Side-chain swaps in a minibinder against a MarR family regulator

The target was a MarR family winged helix-turn-helix transcriptional regulator from Actinomycetes.

Target sequence: MATAPTGESAELRAALLAGQRFRQAVADHVGLSLSATVALGHLADAGGRLSPGELAERMLVRSGTLTAVIDRLARAGHVERRPQQQDRRRVLVVLTPSGRRVAAYAQQHMERALTAAQTTPASRRWLATLAQALNEEADRVQGRSSVGAPSPHRGRAGS

Starting binder: MEIEVELVNAYEDELLGLVIFEFELTTEDGEEFEAEVIFGLELIYIFIYEFDENGNIIKEKQYVGEEVDEDKEEIAKEKLQETAEEAIEELR

Co-folded model of the target and the binder:
Amino acid sequence: MATAPTGESAELRAALLAGQRFRQAVADHVGLSLSATVALGHLADAGGRLSPGELAERMLVRSGTLTAVIDRLARAGHVERRPQQQDRRRVLVVLTPSGRRVAAYAQQHMERALTAAQTTPASRRWLATLAQALNEEADRVQGRSSVGAPSPHRGRAGS
Amino acid sequence: MEIEVELVNAYEDELLGLVIFEFELTTEDGEEFEAEVIFGLELIYIFIYEFDENGNIIKEKQYVGEEVDEDKEEIAKEKLQETAEEAIEELR
Repeated sequence: MATAPTGESAELRAALLAGQRFRQAVADHVGLSLSATVALGHLADAGGRLSPGELAERMLVRSGTLTAVIDRLARAGHVERRPQQQDRRRVLVVLTPSGRRVAAYAQQHMERALTAAQTTPASRRWLATLAQALNEEADRVQGRSSVGAPSPHRGRAGS
Repeated sequence: MEIEVELVNAYEDELLGLVIFEFELTTEDGEEFEAEVIFGLELIYIFIYEFDENGNIIKEKQYVGEEVDEDKEEIAKEKLQETAEEAIEELR
């Protein structure tokens, strides 16, 4: 009979710290802030264009802090703001070729780490499940859960 | 399917350690696209864009990189041709 491992949360803490260190190393190498580097990744994952609101949702941040991130990326030449054809009051944040190259650089190193860890489609799906669980718990900590409100049996999708 | 692949630029980004080839693509019907093939450490990235000012990406694909010191341009054209055929087929 196996006892509950004392280090279950310790492994998660180590993985989160390693992930943070990895992201910071990439950011330092390319001369950007951590949040700017993360934003490039989200833009790349979305096909290179997102509204500021969509980007904020993916980054799980408030829109106010995002303006400074977008400004920094634009000054570095990694993104452009373009008005939407159908609604010129709305803008899209659009990844430039140089921004795509930075995102590719980060992705290359991430894939190399995943290869070294011998991940499989099943283990990658498990990572997605873990991320969803962490996001849901973060929502509860922030008071964004349905606690205190009668809620019919609806599951919460990850944000 | 006949897709004309023209190399426009090739260079190395020394900061990122990437070798980049830029191409223009033209289909038999006269449709035009832009593309990049990027050689990294372990992966080759291919991006194909609409030619117009919107620059929407229509295809993104990755391949496991090969350790060759030469013929990167030829490998880039070969992989791009294959990827472009897939992308155009999906559009139609």

All structures and binding outcomes described here were computed, and none was measured.

Step 1. Per the model, binding after L15F moved downward relative to the starting design. The binder's L15, in a loop, had hydrogen-bonded through its backbone to target H29, and the variant could not be placed reliably. Phenylalanine offers the same backbone groups, so its larger ring may have fitted poorly. The starting design remained the current lead.

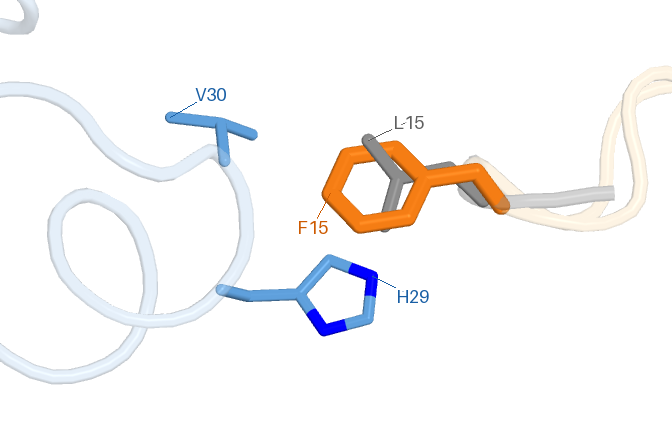
L15F beside target H29 and V30, with the old side chain gray, the new one orange and target residues blue. Dashes in these pictures mark polar contacts in a single prediction; a bond that most other predictions lack is treated as absent in the text.

Step 2. Of the current lead and the L15R+G40L+E53N+I57L variant, the better predicted binder was the lead. Among these loop residues, L15 had bonded to target H29 and I57 had rested against target G47 and R100, while G40 and E53 only grazed target Q108 and R82, respectively. The variant had no dependable pose, and no single swap could be blamed.

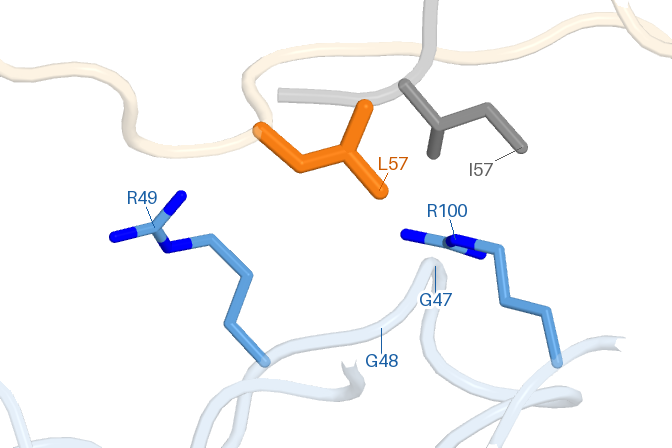
I57L, laid onto the earlier design's pose, near target G47, G48, R49 and R100.

Step 3. As a result of Y45F, predicted affinity increased. On the binder's fourth strand, Y45 had lain against target A104 and Q108 and hydrogen-bonded to the target backbone there. F45 gave up that bonding but kept the packing and extended it to Q107. The pose shifted, bringing binder Y49 against target P97 and drawing binder I57 off target R100. This stretch of helix apparently suited a plain ring better than one with a hydroxyl to accommodate. The variant became the current lead.

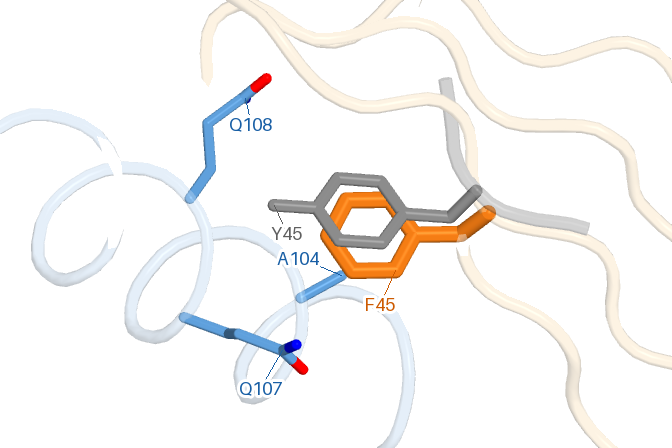
Y45F with target A104, Q107 and Q108.

Step 4. Modelled binding after L16A moved sharply downward from the current lead. The binder's loop residue L16 had nestled against target R101, V102 and Y105, and with alanine no credible pose emerged. A methyl group was probably too small to cover that largely nonpolar patch.

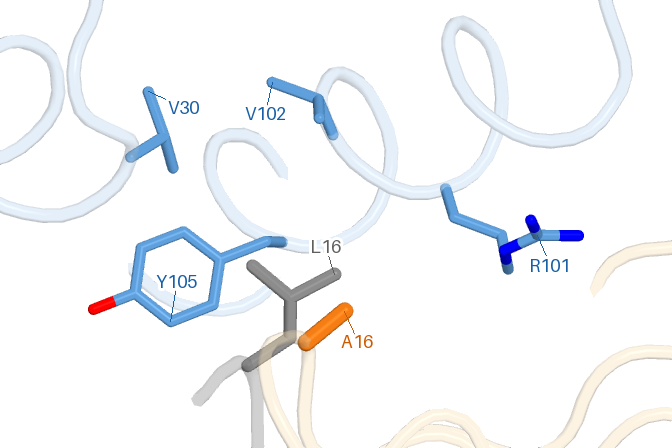
L16A with target V30, R101, V102 and Y105.

Step 5. Between the current lead and the N56H+I58L variant, the model favored the variant. In a binder loop, N56 had leaned on target R82, whereas H56 lay against both R82 and E80 and hydrogen-bonded to E80. On the fifth strand, L58 preserved the backbone bond that I58 had made to target R49. Histidine's flat, polar ring was a plausible source of the gain, although it was not tested alone. Both swaps were carried forward.

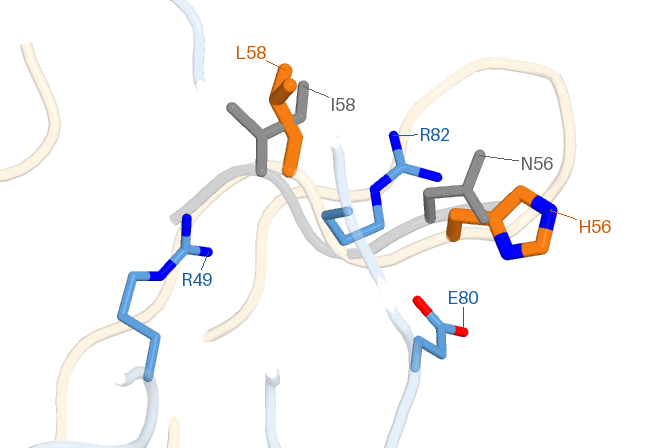
N56H+I58L with target R49, E80 and R82.

Step 6. With L43M, expected affinity decreased. On the fourth strand, M43 still met target Q107, Q108 and E111, but lacked the backbone bond that L43 had made to Q108. The pose moved, and the salt bridge from binder D52 to target R82 was among the losses. Branched leucine may have seated this strand more firmly than flexible methionine, and it was retained.

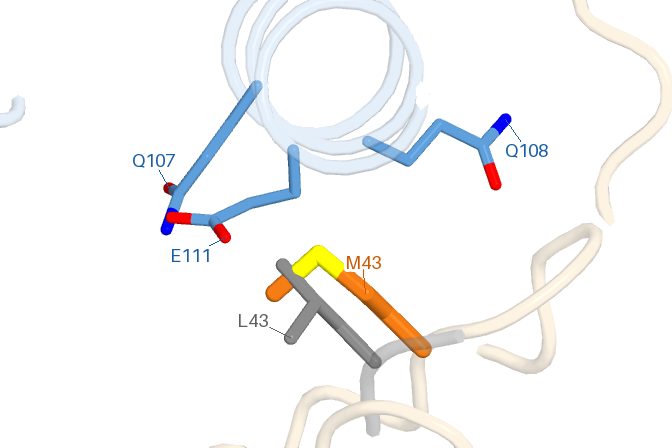
L43M with target Q107, Q108 and E111.

Step 7. Per the model, binding after E60S fell far below that of the current lead. On the fifth strand, E60 had formed salt bridges with target R49 and R100, and the serine variant could not be positioned with confidence. In this background, a short neutral side chain seemingly could not replace that charge pairing.

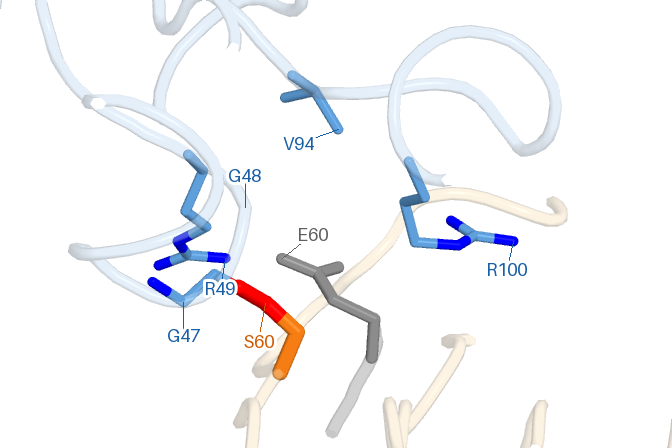
E60S with target G47, G48, R49, V94 and R100.

Step 8. Of the current lead and the L18F+E22Q+K59G+E60S variant, the stronger predicted binder was the variant. On the second strand, L18 had contacted only target R101, while F18 spread across R101, A104, Y105 and Q108. Q22 merely brushed R101, and G59, like the lysine before it, made only glancing contact. S60 exchanged the salt bridges for a hydrogen bond to target R100, and binder I57 gained a backbone bond to target E80. Since E60S alone had fared so badly, its companions evidently changed what that position needed. The broad F18 ring was a likely contributor, but was not isolated. All four swaps entered the current lead.

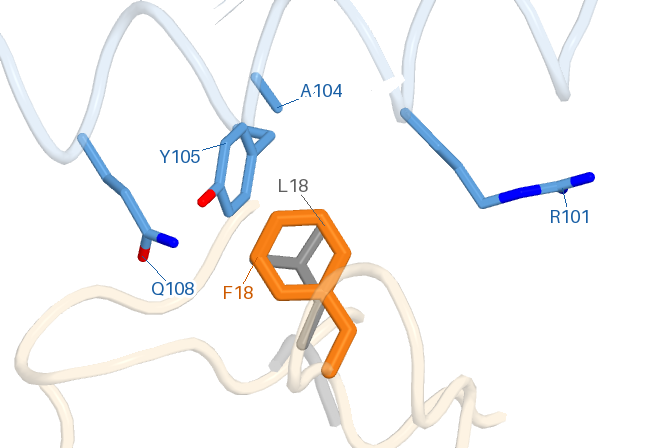
L18F with target R101, A104, Y105 and Q108.

Step 9. After I38V, computed affinity held about level. On the third strand, I38 had pressed against target R101, whereas the shorter valine made no lasting contact, and binder F47 slipped off target A104. These contacts appeared to be worth little here. The current lead kept isoleucine.

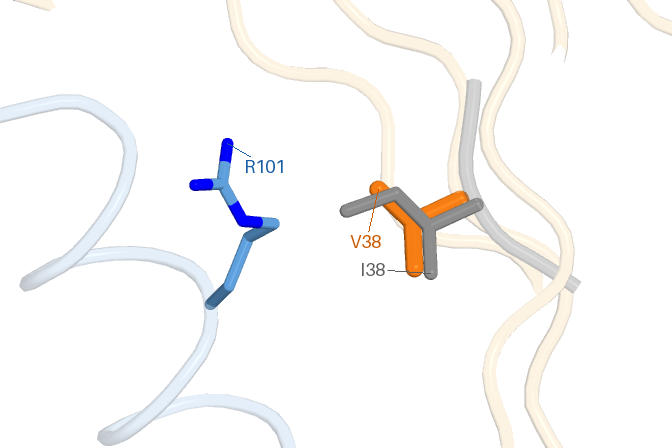
I38V with target R101.

Step 10. Modelled binding after I38Y moved steeply downward relative to the current lead. Tyrosine still lay against target R101, and binder D13 gained a salt bridge to that arginine, but binder I57 lost its backbone bond and packing with target E80. Taken with the valine result, this suggested that position 38 tolerated trimming better than added bulk, which may have disturbed the fit farther away.

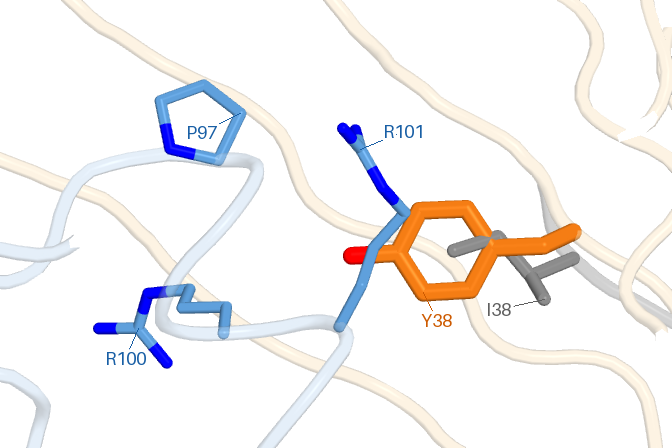
I38Y with target P97, R100 and R101.

Step 11. Between the current lead and the E36Y+G59A variant, the model preferred the lead by a wide margin. On the third strand, E36 had formed a salt bridge with target R101, while G59 had just skimmed target R49 and V94. No trustworthy pose was found. Either the lost charge or crowding from the new methyl group could have been responsible.

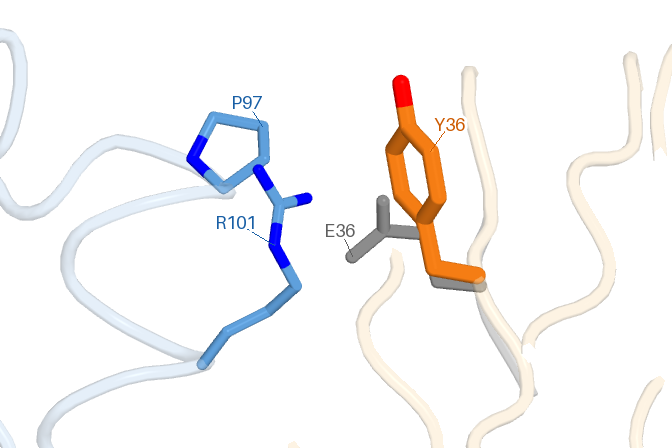
E36Y, laid onto the earlier design's pose, near target P97 and R101.

Step 12. As a result of L41Q, predicted affinity rose. The binder's loop residue L41 had touched target Q108 and R112 and made a backbone bond to Q108. Q41 kept both interactions with Q108 and replaced the packing against R112 with a hydrogen bond. An amide presumably complemented the charged tip of arginine better than a hydrocarbon did. This variant became the current lead.

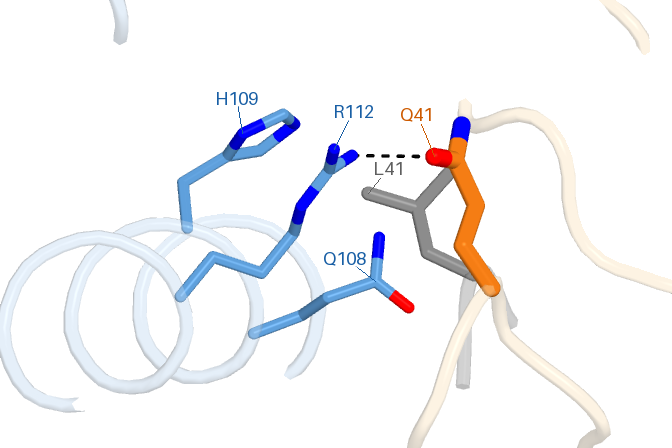
L41Q with target Q108, H109 and R112.

Step 13. Per the model, binding after F47W dropped well below that of the current lead. On the fourth strand, W47 met target R100 and A104 just as F47 had, but the pose shifted. Binder F45 came away from target Q107 and Q108, and binder Y49 from target P97. The larger indole probably pried its neighbors off the helix.

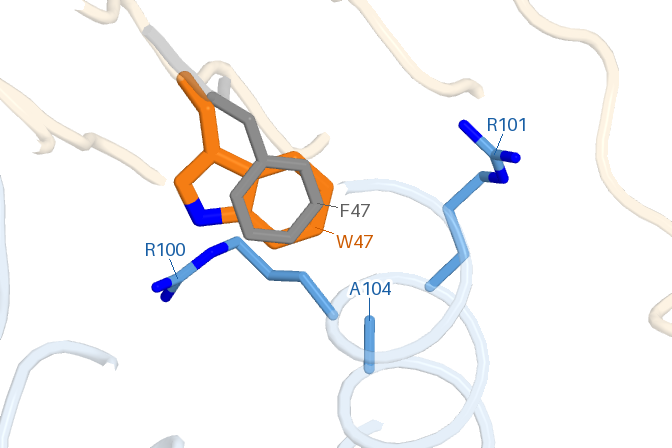
F47W with target R100, R101 and A104.

Step 14. Of the current lead and the S60D variant, the better predicted binder was the lead. S60 had hydrogen-bonded to target R100 through both backbone and side chain. D60 formed salt bridges with R49 and R100 instead, but packing was lost between binder F47, F51 and I57 and target A104, P97 and E80, respectively. Charge pairing had seemed important with glutamate in an earlier background, yet with aspartate here it apparently came at the expense of the surrounding fit.

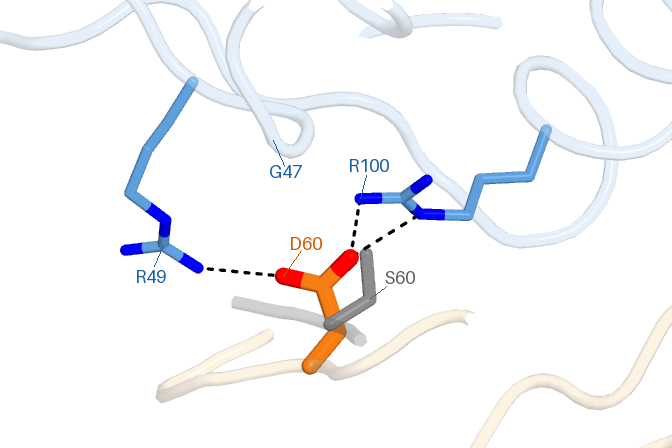
S60D with target G47, R49 and R100.

Step 15. With Y11A+L15F, expected affinity decreased greatly. On the first strand, Y11 had been in only faint contact with target R101, while L15 had both packed against target H29 and bonded to it through the backbone. The variant could not be placed reliably. L15F had been unfavorable alone in step 1, but the share owed to Y11A remained unknown.

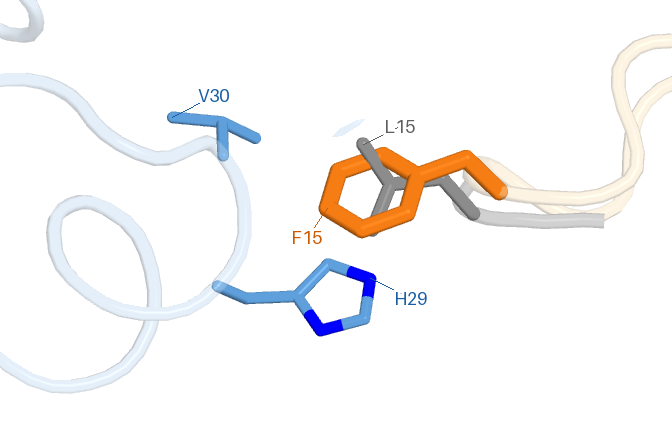
L15F with target H29 and V30.

The best design was the lead from step 12, carrying L18F+E22Q+L41Q+Y45F+N56H+I58L+K59G+E60S. It was predicted to bind far better than the starting design, with a confidently modelled interface.

Final binder: MEIEVELVNAYEDELLGFVIFQFELTTEDGEEFEAEVIFGQELIFIFIYEFDENGHILGSKQYVGEEVDEDKEEIAKEKLQETAEEAIEELR

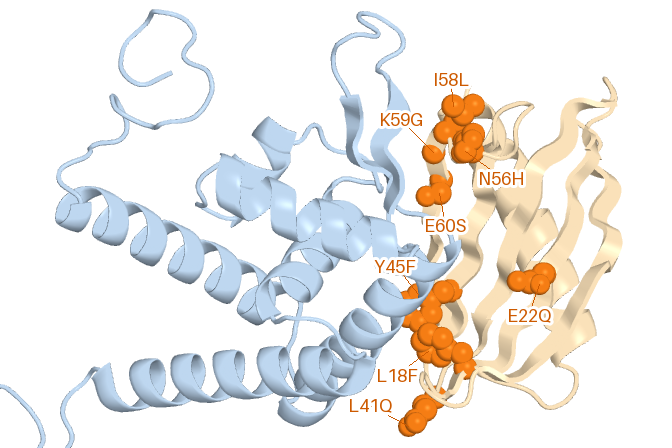
The whole final complex, with the target pale blue, the binder pale orange and side chains that differ from the start as orange spheres.

The predictions favored a binder that covered the target helix from P97 to R112 with well-sized nonpolar side chains: leucine at binder positions 16 and 43, and phenylalanine at 45, at 47 and, within a combined swap, at 18. Binder L15 against target H29 was best left alone. Polar groups suited the charged surroundings, with binder Q41 facing target R112 and, on less direct evidence, binder E36 facing R101 and H56 facing R82. Binder backbone bonds to target R49, E80 and R82 held the other flank. Position 60 depended on context, with serine favored over aspartate in the final setting.

The predictions argued against shrinking binder L16 to alanine, putting a hydroxyl on the ring at 45, using methionine at 43, placing larger rings at 15, 38 or 47, and gaining a salt bridge at the cost of packing elsewhere.